The target is a ribosomal-protein-alanine N-acetyltransferase from an unclassified Candidatus Bathyarchaeota archaeon. Its binding site combines a greasy, aromatic patch around a helix, strands bearing both hydrophobic and charged side chains, and a tyrosine-containing loop.

Target sequence: MLKLVVREFSLSDLDRILEIERKSFRNPWSIRLFKFFSKNSPRGFLVAEVDGKVVGYVIAALEVKLDFRSLSIVKYGHILNLAVDEKYRRQGVASTLLQHILRNLRESGASKVYLEVRVSNLAAINLYSKFNFKVKRVLRAYYPDNEDAYLMSKDL

The starting design, a helical minibinder of 92 residues: MIKLTPEFVRRVAAFALKEGKERARNSTPEEFLAEIEKLLEEVQKKPGIDPELKRLVARQYKTRVALAEFKGKPVEEMINRYAVLKILLSAE

Folding the sequences together gives this model.
């Protein structure tokens, strides 16, 4: 029986996270970005372990935005990165990471959360839809290879 | 400390958004980003703004610059940032 644990990132996780990142994305983040978020958003940088092995991570940050509906300045959560080791997919890892990060964002005062996702990434889109994210807009040529993104959001 | 009442923000938001849209239309992306950076510097110097809010807007800017290689910056998001900074600079 696999034991899935979610906790905050620590520097000892870095090499493993970089391995997952490079295998997961066409344009992987640099080591400097991971270190930046570990310092600036520690409650927003979570890792998942299965039997003591790091197998996934999520990174989010707080932002402030002018909310058009309320015409007020509000805190938003911004999910910036979510990845799971290929060998551990379809085992609830990404869902568990999302549950934890959404809770941490709400506890930090975010009233909404948003993300961008490649329009071709049907698995991620389906996952976010199950968490009640809705597509709000298409961001044209958003990624370096000119692929469009969906901007998806939900209320917290 | 400066308070951002909903009434104040609602009154100023339309002007801040209109100005941001005009600046975005009349600037290259690089020029508009530089204008936003200048407003951010002014916000950092302004007394009475909640220190947590100053930290968040500065971190948010640095994050977007650092992520530029990986994600685009849609103009609507940049206009929103312009507007937030203008609202903060207008508060008393």
């Amino acid at each position: 029986m696999l034991k899935l644990v979610v906790r905050e990132f620590s520097l000892s996780d870095l090499d493993r996270i970089l391995e997952i990142e490079r295998k997961s994305f066409r344009n992987p983040w640099s080591i400097r970005l991971f270190k930046f978020f570990s310092k600036n958003s520690p409650r927003g940088f979570l890792v998942a372990e299965v039997d003591g092995k790091v197998v996934g991570y999520v990174i989010a940050a707080l932002e402030v935005k002018l909310d058009f509906r309320s015409l007020s300045i509000v805190k938003y959560g911004h999910i910036l990165n979510l990845a799971v080791d290929e060998k551990y997919r379809r085992q609830g890892v990404a869902s568990t990471l999302l549950q934890h990060i959404l809770r941490n964002l709400r506890e930090s005062g975010a009233s909404k959360v948003y993300l961008e996702v490649r329009v071709s990434n049907l698995a991620a889109i389906n996952l976010y839809s199950k968490f009640n994210f809705k597509v709000k807009r298409v961001l044209r040529a958003y990624y370096p290879d000119n692929e469009d993104a969906y901007l998806m959001s939900k209320d917290l | 400390m400066i308070k951002l009442t909903p009434e104040f923000v609602r009154r100023v938001a339309a002007f801040a958004l209109k100005e941001g849209k005009e600046r975005a239309r009349n600037s290259t992306p690089e020029e508009f980003l530089a204008e936003i950076e200048k407003l951010l510097e002014e916000v950092q110097k302004k007394p009475g703004i909640d220190p947590e809010l100053k930290r968040l807007v500065a971190r948010q800017y640095k994050t977007r610059v650092a992520l530029a290689e990986f994600k685009g910056k849609p103009v609507e998001e940049m206009i929103n940032r312009y507007a937030v900074l203008k609202i903060l600079l207008s508060a008393e």

Nothing here was measured: the structures were predicted, and every outcome was inferred from them. In each round a script made replacements in the working design, the best binder up to that point, and they were carried forward only if they brought a predicted gain.

## Round 1: Leu67 and Val84

Arginine in place of Leu67, with isoleucine in place of Val84, gave a large predicted loss. Leu67 had rested against the target's Trp29, Leu33 and Leu80. Arginine lost Trp29, and the binder's nearby Phe70 also came away from the target. A charge in this greasy patch was the likelier culprit, though the replacements were not separated.

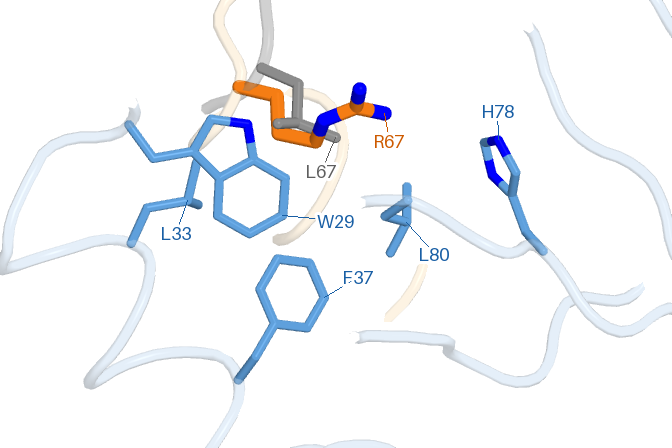
Arginine (new, orange) in place of Leu67 (old, gray), with target Trp29, Leu33 and Leu80 (blue). Here and below, any dashes link polar atoms that lie close in one sampled model; the description keeps to bonds found in a majority of the models.

## Round 2: Arg64, Ala66 and Asn80

With leucine in place of Arg64, methionine in place of Ala66 and tryptophan in place of Asn80, predicted affinity decreased sharply. Position 64 had no steady partner before or after, while methionine reached the target's Phe36. Asn80 had hydrogen-bonded to the backbone of target Leu66; tryptophan met target Phe68 instead. The binder shifted, perhaps to accommodate the added bulk.

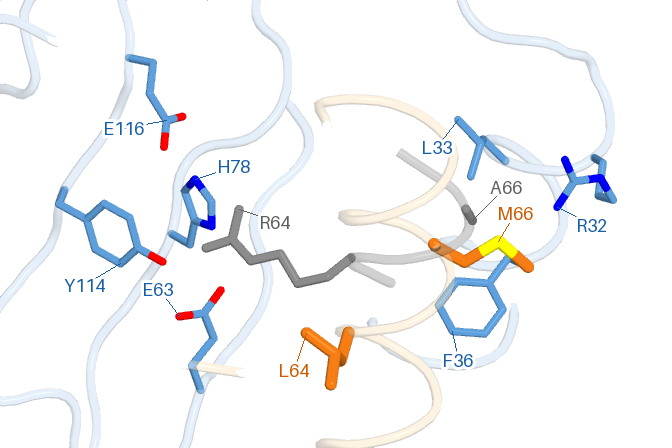
Methionine in place of Ala66 and leucine in place of Arg64, with target Leu33, Phe36 and Glu63.

## Round 3: Arg64 and Glu77

Tyrosine in place of Arg64 and glutamine in place of Glu77 left predicted affinity about level. Tyrosine found no lasting contact. Glutamine removed a negative charge near the target's Glu116 but only grazed the surface, suggesting that easing this repulsion was not enough.

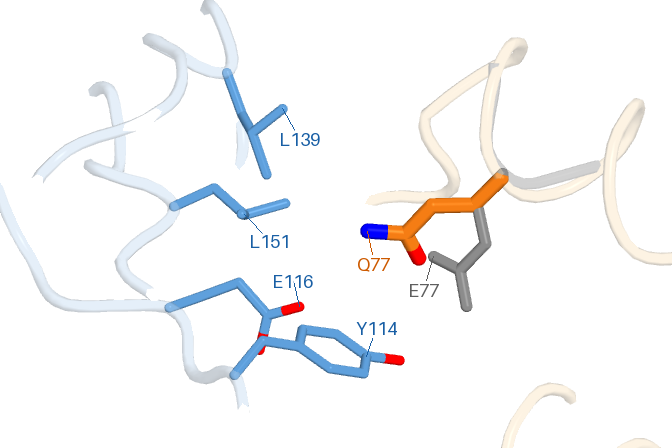
Glutamine in place of Glu77, with target Tyr114, Glu116, Leu139 and Leu151.

## Round 4: Arg10, Arg64 and Glu76

Valine in place of Arg10, lysine in place of Arg64 and aspartate in place of Glu76 brought a predicted loss. Valine kept the contact with target Leu71, while Lys64 and Asp76 gained salt bridges to target Glu63 and Arg137, respectively. The binder's Lys71 lost a hydrogen bond, but the contacts offered no clear explanation.

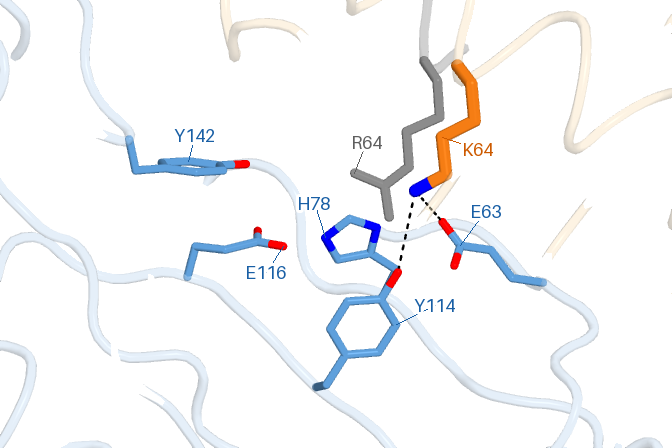
Lysine in place of Arg64, with target Glu63 and Tyr114.

## Round 5: Arg25 and Lys71

Lysine went in place of Arg25 and glutamate in place of Lys71, and predicted affinity hardly moved. Position 25 lay outside the interface. Glu71 gave up a salt bridge to target Glu116 and a hydrogen bond to the backbone of target Leu80, bonding to target Tyr142 instead. Tolerance of this charge reversal suggested that the bridge was dispensable.

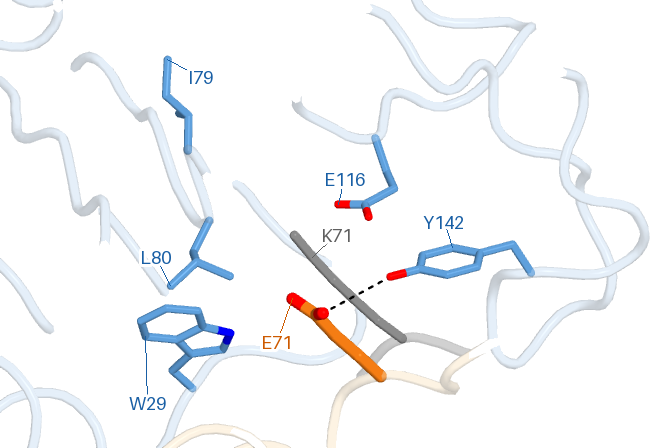
Glutamate in place of Lys71, with target Leu80, Glu116 and Tyr142.

## Round 6: Lys71 and Glu77

Glutamine in place of Lys71 and aspartate in place of Glu77 produced a predicted gain, and both entered the working design. Gln71 hydrogen-bonded to the target's Tyr142 and lay against it, without placing a like charge beside target Glu116. The shorter Asp77 exchanged its predecessor's proximity to that glutamate for a salt bridge with target Lys65. Either replacement, or both, could have been responsible.

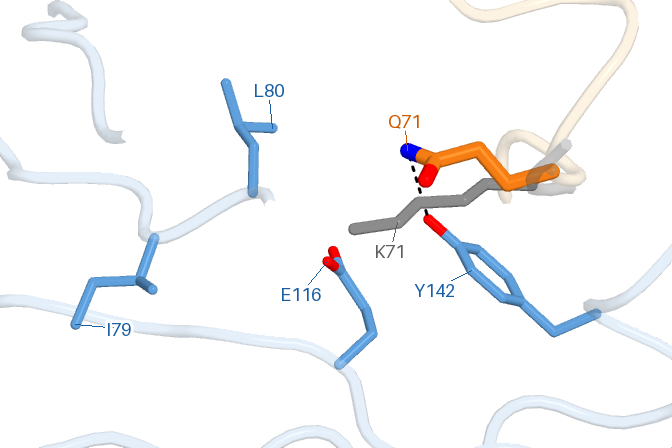
Glutamine in place of Lys71, with target Leu80, Glu116 and Tyr142.

## Round 7: Val9, Gln71 and Pro74

Alanine in place of Val9, asparagine in place of Gln71 and tyrosine in place of Pro74 led to a steep predicted loss. Alanine lost touch with target Ser72. Asn71, one carbon shorter than glutamine, no longer reached target Tyr142, and the bulky Tyr74 only brushed it. The backbone hydrogen bond from the binder's Gly72 to that tyrosine also vanished, pointing to a poorly seated binder loop.

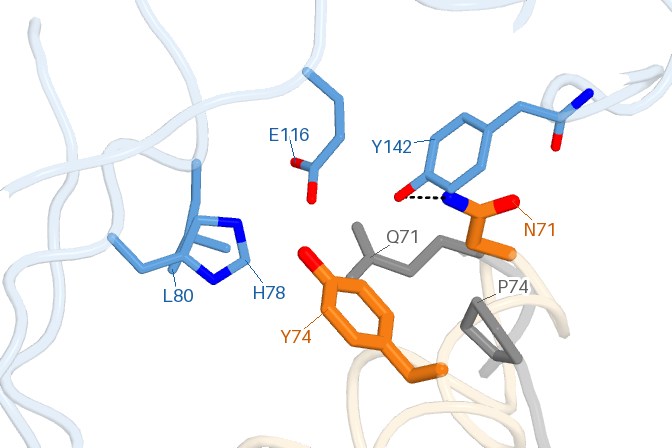
Tyrosine in place of Pro74 and asparagine in place of Gln71 near target Tyr142, with the old binder overlaid on the new pose.

## Round 8: Val9 and Leu53

With glycine in place of Val9 and valine in place of Leu53, predicted affinity decreased. Position 9 lost target Ser72, and position 53 lost its faint contact with target Val64. Both new residues are smaller and less inclined to form helices, so packing or helix stability may have suffered.

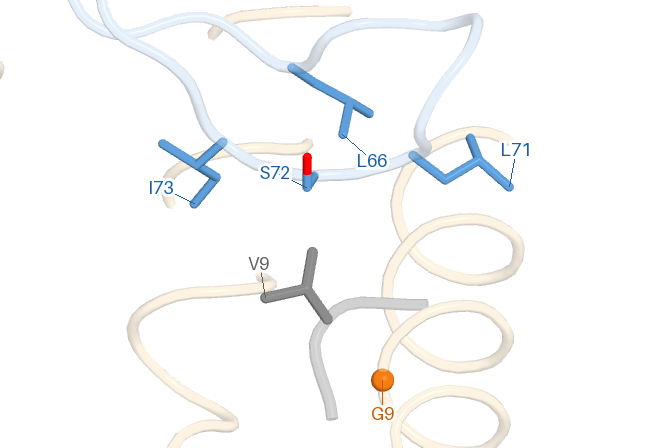
Glycine in place of Val9, with target Leu71 and Ser72.

## Round 9: Leu17, Leu67 and Ile87

This round put isoleucine in place of Leu17, glutamine in place of Leu67 and arginine in place of Ile87. The predicted loss was large. Leu67 had nestled among the target's Trp29, Leu33 and Phe37, a patch that glutamine scarcely reached. Positions 17 and 87 lost target Phe68 and Leu66, respectively. As in round 1, polar side chains seemed poor substitutes on hydrophobic surfaces.

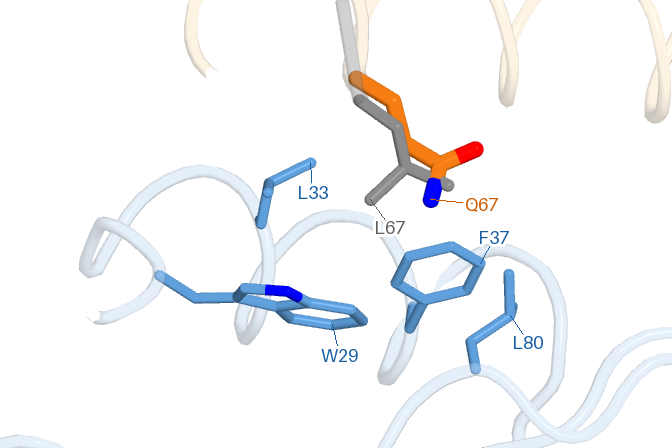
Glutamine in place of Leu67, with target Trp29, Leu33 and Phe37.

## Round 10: Thr63, Phe70 and Pro74

With asparagine in place of Thr63, tyrosine in place of Phe70 and asparagine in place of Pro74, predicted affinity increased, and all three joined the working design. Tyr70 kept the ring's contacts with target Trp29 and Leu33, reached target Asn27, and hydrogen-bonded to both the backbone and side chain of target Ser30. Asn63 and Asn74 retained target Phe37 and Leu139, respectively. Tyrosine's added hydroxyl was a plausible source of the gain, but was never tested alone.

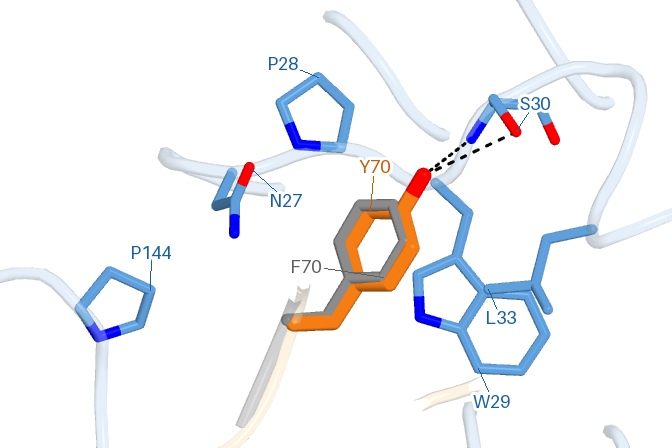
Tyrosine in place of Phe70, with target Asn27, Trp29, Ser30 and Leu33.

## Round 11: Leu53 and Val57

Isoleucine in place of Leu53 and leucine in place of Val57 made little difference to predicted affinity. Position 53 loosened its hold on the target's Val64 as position 57 closed in, so one hydrophobic contact apparently stood in for another.

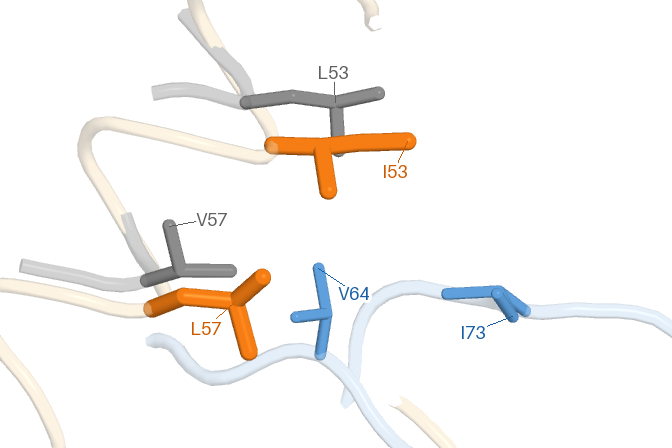
Isoleucine in place of Leu53 and leucine in place of Val57, with target Val64 and Ile73.

## Round 12: Val9, Leu53 and Val57

Isoleucine in place of both Val9 and Leu53, plus leucine in place of Val57, left predicted affinity essentially unchanged. Ile9 touched target Ser72 as well as Leu71, and positions 53 and 57 both met target Val64. The binder's Ala13 and Leu17 slipped off target Leu66, possibly offsetting the added packing.

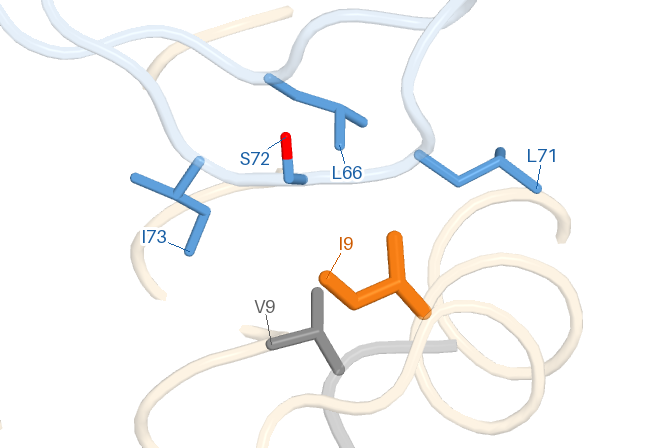
Isoleucine in place of Val9, with target Leu66, Leu71 and Ser72.

## Round 13: Leu17 and Glu76

With phenylalanine in place of Leu17 and aspartate in place of Glu76, predicted affinity held steady. The ring kept target Phe68 but not Leu66. Aspartate preserved the salt bridge to target Arg137, which seemed to accept either acid.

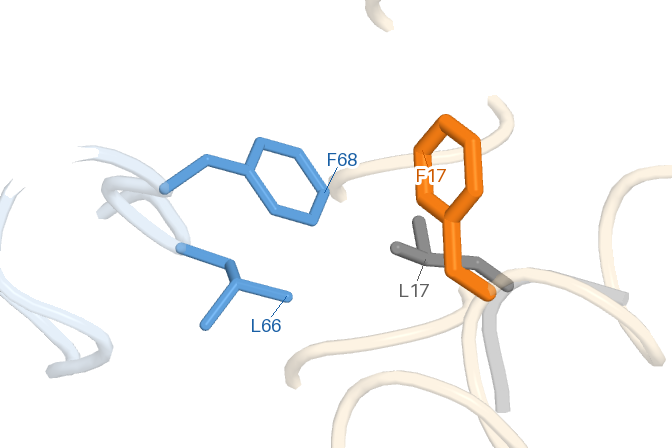
Phenylalanine in place of Leu17, with target Leu66 and Phe68.

## Round 14: Val9, Leu17 and Asn80

Isoleucine in place of Val9, phenylalanine in place of Leu17 and serine in place of Asn80 yielded no clear predicted gain or loss. Ile9 spread across the target's Leu66, Leu71 and Ser72, and Phe17 kept leucine's partners. Serine lost asparagine's contacts, including the bond to the target backbone, which was either dispensable or compensated for.

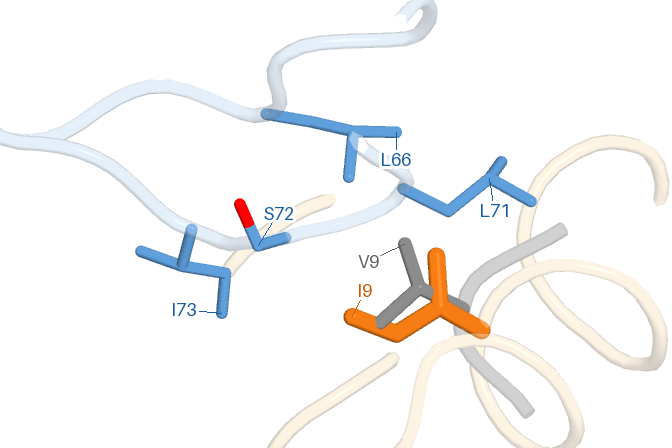
Isoleucine in place of Val9, with target Leu66, Leu71, Ser72 and Ile73.

## Round 15: Glu52, Leu56 and Glu76

Alanine went in place of Glu52, isoleucine in place of Leu56 and aspartate in place of Glu76. Predicted affinity stayed much the same. Ile56 still covered target Leu62 and Val64, and Asp76 still paired with target Arg137. Alanine removed a salt bridge to target Lys75, apparently at little cost.

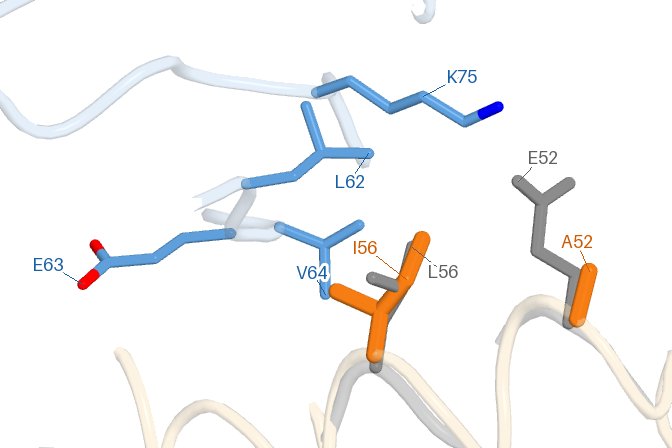
Isoleucine in place of Leu56 and alanine in place of Glu52, with target Leu62, Val64 and Lys75.

## Round 16: Leu4, Glu52 and Arg59

Isoleucine in place of both Leu4 and Glu52, with phenylalanine in place of Arg59, caused a large predicted loss. Ile4 settled against target Ile73, Ile52 lost the bridge to target Lys75, and Phe59 only skimmed target Asn40 and Leu62. Since round 15 tolerated losing that bridge, likelier causes were exposed hydrophobic side chains or the binder's Leu17 parting from both target Leu66 and Phe68.

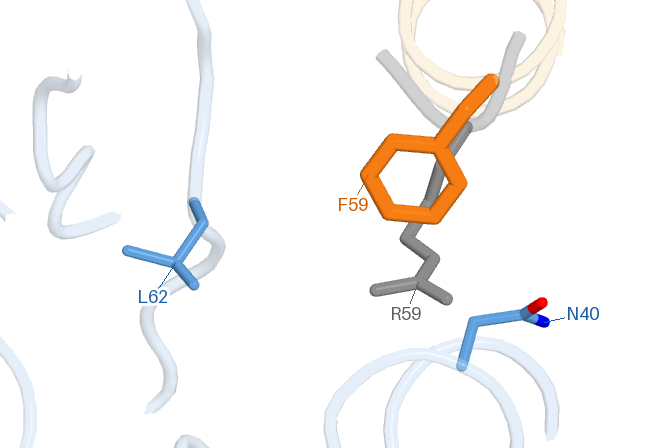
Phenylalanine in place of Arg59, with target Asn40 and Leu62.

## Round 17: Arg10, Lys62 and Asn63

With phenylalanine in place of both Arg10 and Asn63, and tyrosine in place of Lys62, predicted affinity decreased greatly. Phe10 kept target Leu71, Phe63 kept target Phe37, and both Tyr62 and Phe63 leaned on target Phe36. Meanwhile the binder's Leu17 again lost both its partners. The added rings may have disturbed the overall fit despite making local contacts.

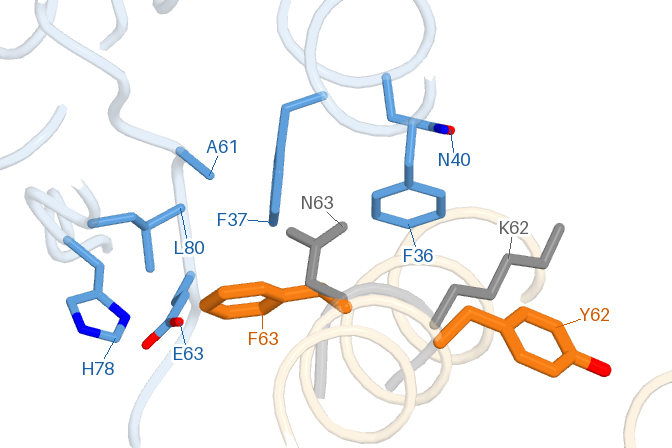
Phenylalanine in place of Asn63 and tyrosine in place of Lys62, with target Phe36 and Phe37.

## What this target wants from a binder

The best design was that of round 10, which differed from the start by Asn63, Tyr70, Gln71, Asn74 and Asp77 and had a confidently predicted interface.

Final sequence: MIKLTPEFVRRVAAFALKEGKERARNSTPEEFLAEIEKLLEEVQKKPGIDPELKRLVARQYKNRVALAEYQGKNVEDMINRYAVLKILLSAE

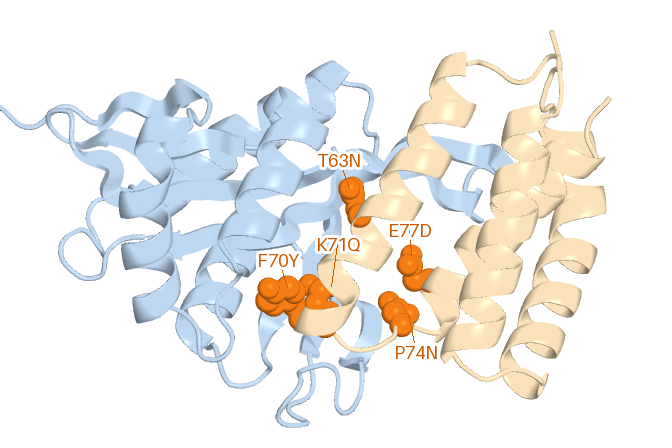
The final complex, with the target pale blue, the binder pale orange and side chains that differ from the start as orange spheres.

The predictions favor a hydrophobic side chain such as leucine at binder position 67, against the target's Trp29, Leu33, Phe37 and Leu80, and a ring at 70 that can also hydrogen-bond to target Ser30. They favor a binder loop in which Gln71 and the Gly72 backbone hold target Tyr142, followed by acids at 76 and 77 facing target Arg137 and Lys65. Hydrophobic residues at binder positions 9, 17, 53, 56, 84 and 87 cover the target's surface from Leu62 to Ile73, with room for some conservative replacements.

The predictions argue against polar residues at 67, shrinking position 9, and much added bulk at 63, 74 or 80, although each lesson came from combined replacements. Extra salt bridges or aromatic contacts did not reliably raise predicted affinity, so a new contact is best judged together with what it displaces.